# Side-chain replacements in an antibody Fv against human RBM12

The starting design was an antibody Fv that found no well-defined position on its target, human RNA-binding protein 12 (RBM12). All structures and binding effects described here were predicted by computation, not measured.

Target sequence: FCVYLKGLPFEAENKHVIDFFKKLDIVEDSIYIAYGPNGKATGEGFVEFRNEADYKAALCRHKQYMGNRFIQVHPITK

Starting design: VH: QVQLVQSGAEVKKPGASVKVSCKASGYTFTSYMMNWVRQAPRQGLEWMGMIQPSEGETRYAQKFKDRVTMTRDTSTSTVYMELSSLRSEDTAVYYCARSGWDTDDYYFDYWGQGTLVTVSS VL: DIVMTQTPLSLSVTPGQPASISCRSSESLLFTSDETYFYWYLHKPGQPPQLLIYLGSNRASGVPDRFSGSGSGTDFTLKISRVEAEDVGVYYCMQSIEIPYTFGGGTKVEIK

Here is the predicted structure of the unmutated complex.
Amino acid sequence: FCVYLKGLPFEAENKHVIDFFKKLDIVEDSIYIAYGPNGKATGEGFVEFRNEADYKAALCRHKQYMGNRFIQVHPITK
Amino acid sequence: QVQLVQSGAEVKKPGASVKVSCKASGYTFTSYMMNWVRQAPRQGLEWMGMIQPSEGETRYAQKFKDRVTMTRDTSTSTVYMELSSLRSEDTAVYYCARSGWDTDDYYFDYWGQGTLVTVSS
Amino acid sequence: DIVMTQTPLSLSVTPGQPASISCRSSESLLFTSDETYFYWYLHKPGQPPQLLIYLGSNRASGVPDRFSGSGSGTDFTLKISRVEAEDVGVYYCMQSIEIPYTFGGGTKVEIK
């Protein structure tokens, strides 16, 4: 049960992802924040949820705010 | 048919508070954000903040965060905006405006009729 | 905060003639190469503001096709191909990529 994140602030860290999904049962070790070749965050990431109910609730947080910018939450596609 | 109906005009003294209501109808109240935007005389539009009605989460513009409180009553589909410590510069027309929640739209597709709040000594 | 700068401050237009309004943002409004979180509103006298253009160039429901929005990143234009008496009011640009949402200073459109 994975989601893809877009629009993460440059300063985003795992703790910010945990707080964004507070009250949901996330797999904390699964949190991934993408960095470009210059070491700067690309604004992308992903995270797993332990169950389907929390995964569906996570999708409902699409376009909610981390800091002053909204985050897009998408289902994973292969 | 989406409709946002606001409470009537108010006259207040400096230092007082005002609470403006916005009653929503014609859509699922908890599925959209409610925003407050004001316009002082001969000035532009100014966003004050927004509330998500399902859980009552709020986001305020930094300028107002110490003086504004937004609440809702889901049983009456009504949002409230309270502005405290009023000053003459707070004289404005206050609008509620609906925006998207989950996928689409942080733009204001439906607006209330506006509530004039006058702050004078 | 993202500053939205509109030009001109006012327009006086002969009926049936075109009008063009510009808006510049202090930061890019393009979200991760996808959508542009930029909008135009019209505030007519005695009415609440109404949405004209959303996400850069899309006309809102019921908005005549004489209104068109264009632009990218930081520079945006609203065009009215033929101004009519009902188009009188103050036009505002807005961004919603970042809170606080911010509006341009407005452009008043009048009929000569």

Residues were numbered sequentially along each chain, not by an antibody convention. Binder residues are marked VH or VL; unmarked numbered residues belong to the target. Each mutant was built on and compared with the reference, the best design up to that point.

(1) Asparagine was put in place of VL Ser33, in CDR-L1, whose contacts could not be assigned. The predicted verdict for binding was impairment. The mutant also lacked a reliable pose, leaving the decline unexplained.

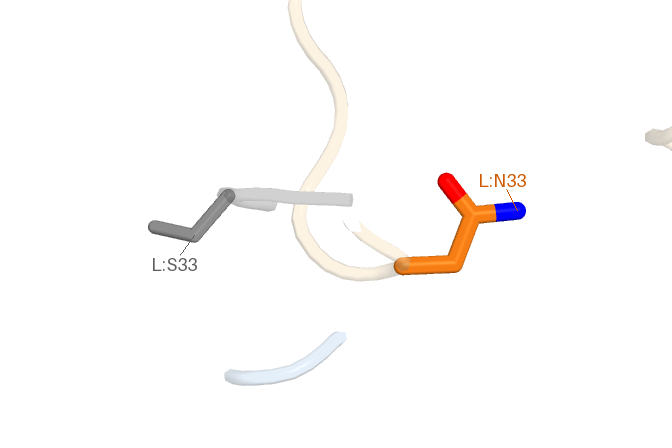
Asparagine (orange) in place of VL Ser33 (gray), with no target residue (blue in other close-ups) near enough to be drawn. Here and below, any dashes link polar atoms that lie close in one sampled model; the text goes by what most predictions agree on, which may be fewer bonds.

(2) Valine took the place of VH Met50, in CDR-H2, likewise without assignable partners. Under this replacement, the computed affinity barely moved. The pose remained uncertain, and methionine was retained.

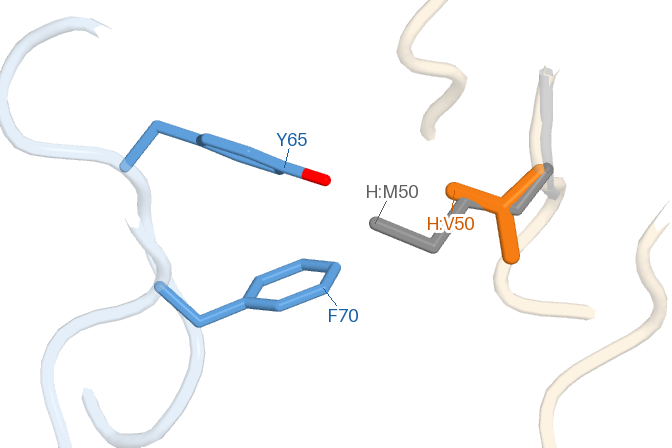
Valine in place of VH Met50, with target Tyr65 and Phe70.

(3) Glutamate was tried in place of VL Ser33, still with no defined contacts. With it introduced, the modelled affinity held steady. Negative charge at this position was evidently not enough to settle the pose.

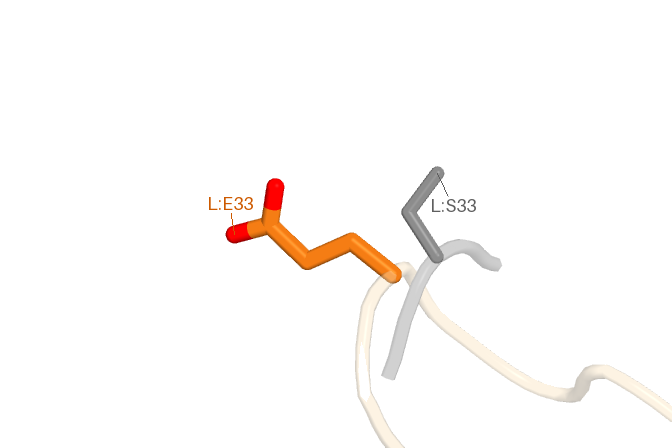
Glutamate in place of VL Ser33, with no target residue near enough to be drawn.

(4) Aspartate was put in place of the same VL Ser33. The outcome was a large gain in predicted binding, and this mutant became the reference. The Fv now took a defined pose, with the aspartate forming a salt bridge to Lys63. Since neither the similarly sized but neutral asparagine nor the longer glutamate had helped, both charge and reach probably mattered.

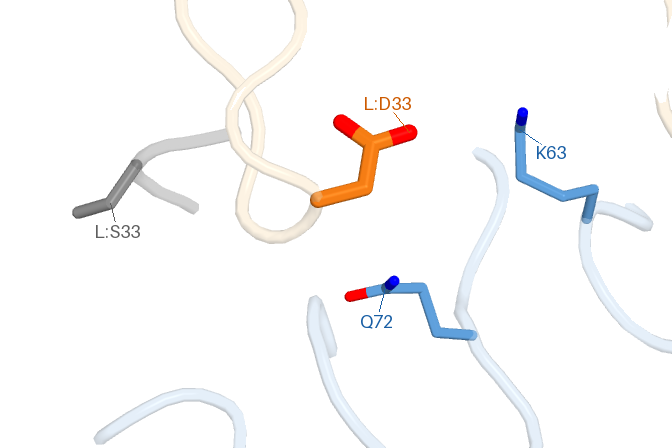
Aspartate in place of VL Ser33, with target Lys63 and Gln72.

(5) Glutamate took the place of VL Tyr37, a CDR-L1 residue that hydrogen-bonded to Lys63 and lay against Phe70. The computed binding outlook was strongly negative. Glutamate paired with Lys63 and still touched Phe70, but VL Phe31 lost Gly7, VL Thr32 lost Gln72, and VH Trp101 stopped packing against Gln64. New contacts, including a salt bridge from VH Glu55 to Lys23, apparently could not make up for a ring that helped seat the loop.

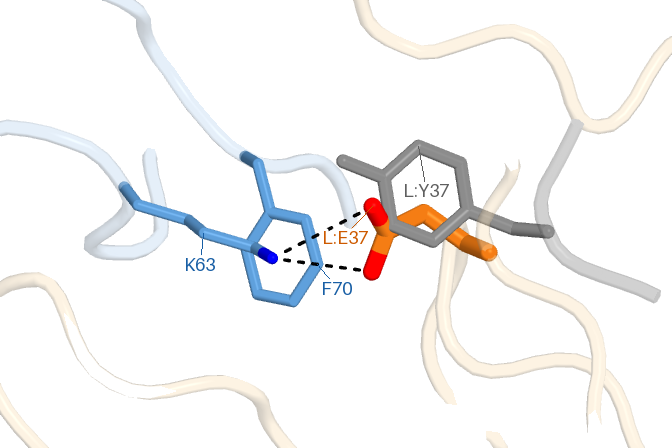
Glutamate in place of VL Tyr37, with target Lys63 and Phe70.

(6) Methionine was put in place of VL Ile99, in CDR-L3, which rested against Tyr65 and Asn68 and shared a main-chain hydrogen bond with the latter. The predicted effect on binding was essentially null, and isoleucine stayed. Methionine preserved these contacts, and the small changes elsewhere seemed to matter little overall.

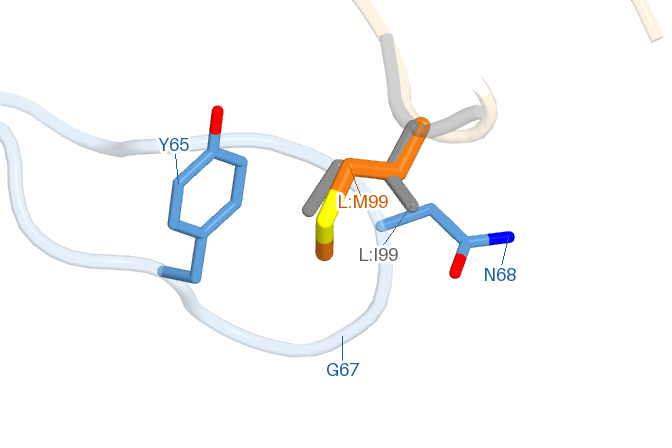
Methionine in place of VL Ile99, with target Tyr65, Gly67 and Asn68.

(7) Phenylalanine was tried in place of VL Ile99, beside Tyr65 and Asn68. The predicted verdict was severe impairment. The Fv no longer had a dependable pose, suggesting that this site could not accommodate a rigid, bulky ring.

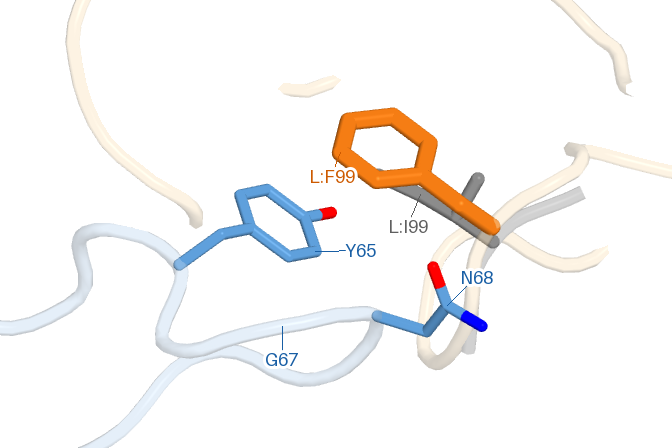
Phenylalanine in place of VL Ile99, with target Tyr65, Gly67 and Asn68.

(8) Leucine was tried in place of VL Ile99, at the same contact with Tyr65 and Asn68. Under this replacement, the computed affinity moved upward, and leucine joined VL Asp33 in the reference. The packing partners and main-chain bond were unchanged, so the contacts did not explain the gain. Branching one carbon farther from the backbone may have eased the fit.

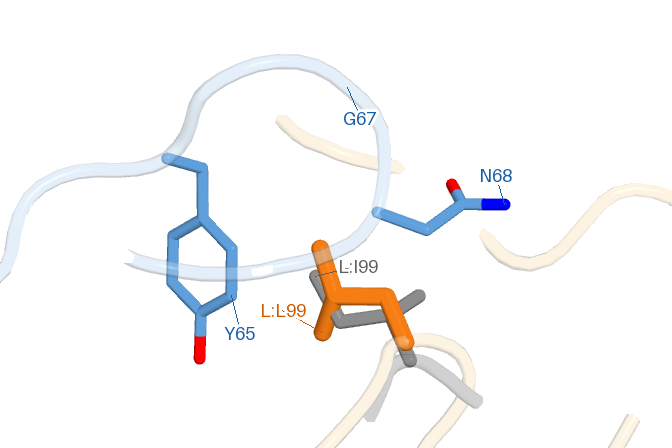
Leucine in place of VL Ile99, with target Tyr65, Gly67 and Asn68.

(9) This mutant carried glutamine in place of VH Asp104 (CDR-H3), which only grazed Lys63, and aspartate in place of VL Glu98 (CDR-L3), which lay along Asn68 and Arg69 and formed a salt bridge with the arginine. With both introduced, the modelled affinity fell. Glutamine remained marginal, while aspartate kept the bridge but lost the packing. The shorter acid was a plausible cause, although neither replacement was tested alone.

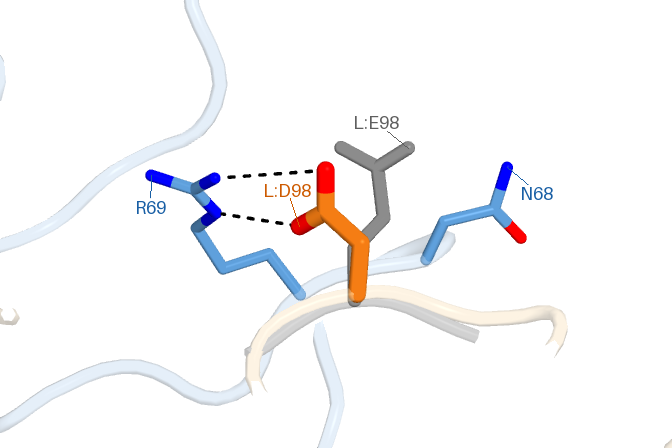
Aspartate in place of VL Glu98, with target Asn68 and Arg69.

(10) Asparagine in place of VH Asp104, at the edge of Lys63, was combined with leucine in place of VL Thr32 (CDR-L1). The threonine touched Gly7 and hydrogen-bonded to Gln72 and, through its backbone, to Lys6. The outcome was a large loss of predicted binding. Asparagine bonded to and packed against Lys63. Leucine kept the backbone bond but leaned on Lys6 and Gly43, giving up Gly7 and Gln72, and VL Asp33 traded its Lys63 bridge for Gln72. This rearrangement may have caused the loss, though either replacement could have contributed.

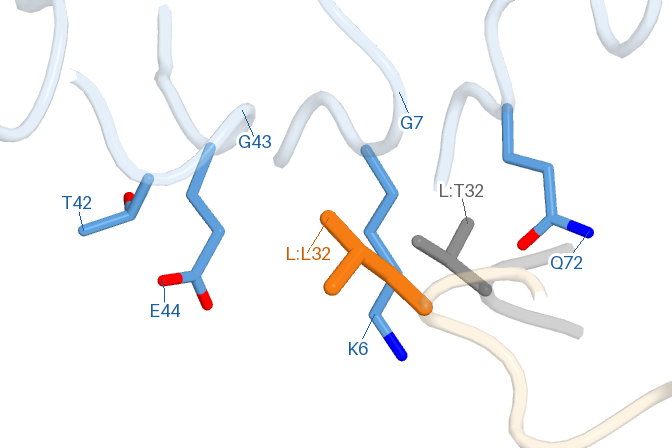
Leucine in place of VL Thr32, with target residues including Lys6, Gly7, Gly43 and Gln72.

(11) Serine took the place of VH Trp101 (CDR-H3), which lay against Gln64, and phenylalanine that of VL Tyr101 (CDR-L3), which hydrogen-bonded to Tyr65. The computed binding outlook was negative. Serine made no lasting contact, and phenylalanine, lacking the hydroxyl, merely touched Tyr65. Other packing against Tyr65, Arg69 and Phe70 also disappeared. Losing the indole, the hydroxyl or both probably loosened the interface.

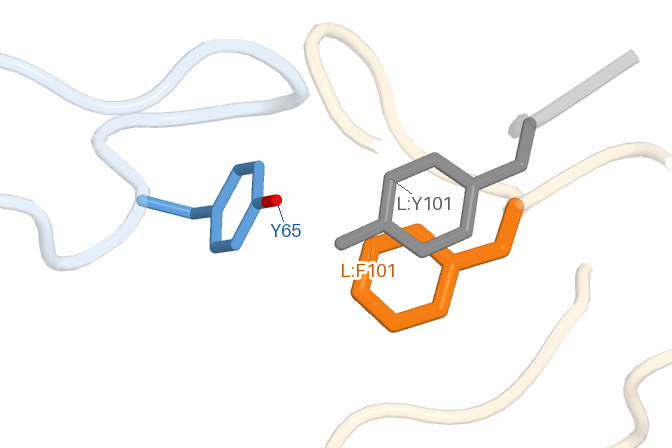
Phenylalanine in place of VL Tyr101, with target Tyr65.

(12) Tyrosine in place of VH Met33 (CDR-H1), which had no consistent partner, was combined with glycine in place of VH Asp104, which brushed Lys63. The predicted effect on binding was favorable, and both entered the reference. Tyrosine packed against Tyr65, and the glycine backbone hydrogen-bonded to Lys63. Added aromatic contact and a more pliable loop could each have helped; their contributions were not separated.

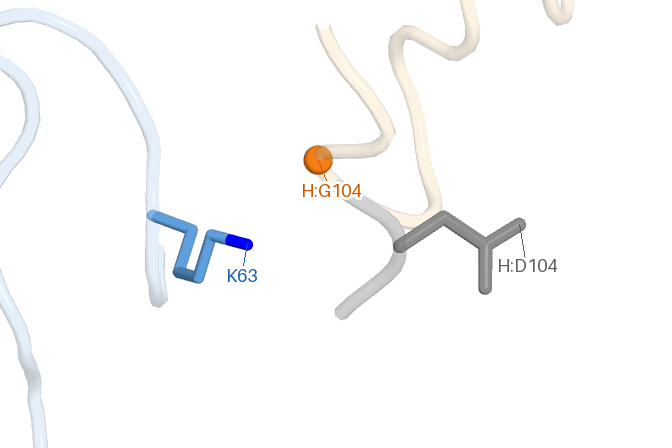
Glycine in place of VH Asp104, with target Lys63.

(13) Tryptophan was put in place of VH Gly104, whose backbone bonded to Lys63. The predicted verdict was impairment. Tryptophan lay against His62 and Lys63 and bonded to the His62 backbone, but the original bond vanished, as did packing between VL Tyr37 and Lys63. Its bulk probably disturbed the arrangement around the lysine.

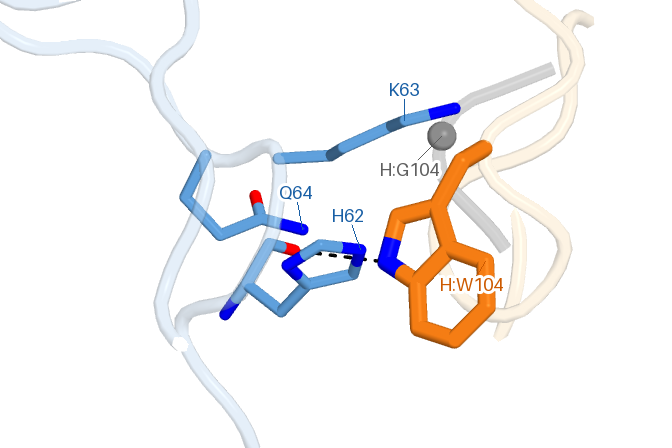
Tryptophan in place of VH Gly104, with target His62, Lys63 and Gln64.

(14) Glutamate in place of VL Tyr37 was tested on the updated reference, where the tyrosine bonded to Lys63 and pressed against both Lys63 and Phe70. Under this replacement, the computed affinity moved downward. As in mutant 5, glutamate bridged to Lys63 and touched Phe70, while neighboring CDR-L1 residues lost Gly7 and Gln72, again suggesting that the ring supported the loop.

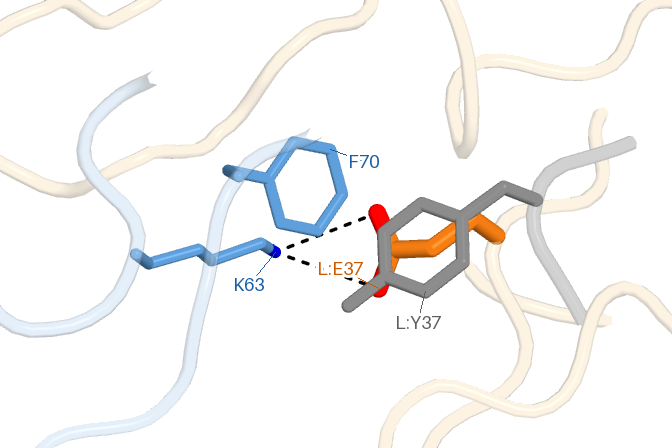
Glutamate in place of VL Tyr37, with target Lys63 and Phe70.

Mutant 12 was the best design overall, with a confidently modelled interface and predicted binding far better than that of the starting design. It carried VH Tyr33, VH Gly104, VL Asp33 and VL Leu99.

Final design: VH: QVQLVQSGAEVKKPGASVKVSCKASGYTFTSYYMNWVRQAPRQGLEWMGMIQPSEGETRYAQKFKDRVTMTRDTSTSTVYMELSSLRSEDTAVYYCARSGWDTGDYYFDYWGQGTLVTVSS VL: DIVMTQTPLSLSVTPGQPASISCRSSESLLFTDDETYFYWYLHKPGQPPQLLIYLGSNRASGVPDRFSGSGSGTDFTLKISRVEAEDVGVYYCMQSIELPYTFGGGTKVEIK

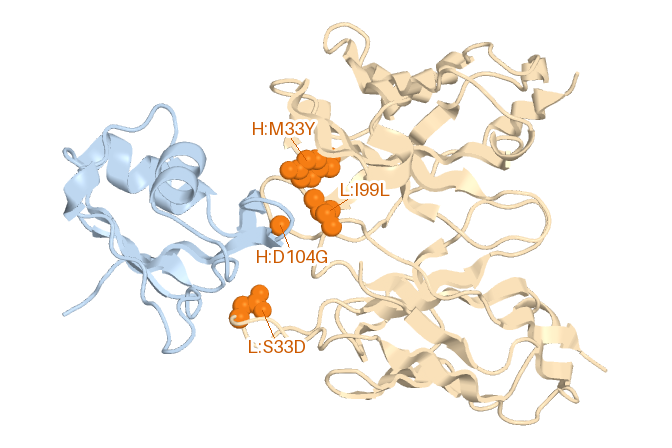
The final complex, with the target pale blue, the binder pale orange and side chains that differ from the start as orange spheres.

Overall, the predictions favored a binder that surrounded the target's Tyr65 and Phe70 with aromatic and aliphatic side chains. VH Tyr33, VH Met50, VH Tyr106 and VL Leu99 packed against Tyr65, joined by VH Arg59, while VH Tyr106, VL Phe31 and VL Tyr37 covered Phe70. Polar contacts completed the site: VH Trp101 with Gln64, VL Tyr101 with Tyr65, VL Thr32 with Gln72, and VL Glu98 with Arg69.

Near Lys63, they favored tyrosine at VL 37 and a short acid at VL 33, although the acid's salt bridge was not among the final model's main contacts. Glycine at VH 104 was favored when paired with tyrosine at VH 33, and leucine suited VL 99 best. They disfavored phenylalanine at VL 99, tryptophan at VH 104 and glutamate at VL 37, and, on the weaker evidence of paired replacements, shortening VL Glu98 or giving up VL Thr32, VH Trp101 or VL Tyr101. New contacts often failed to compensate for those they displaced.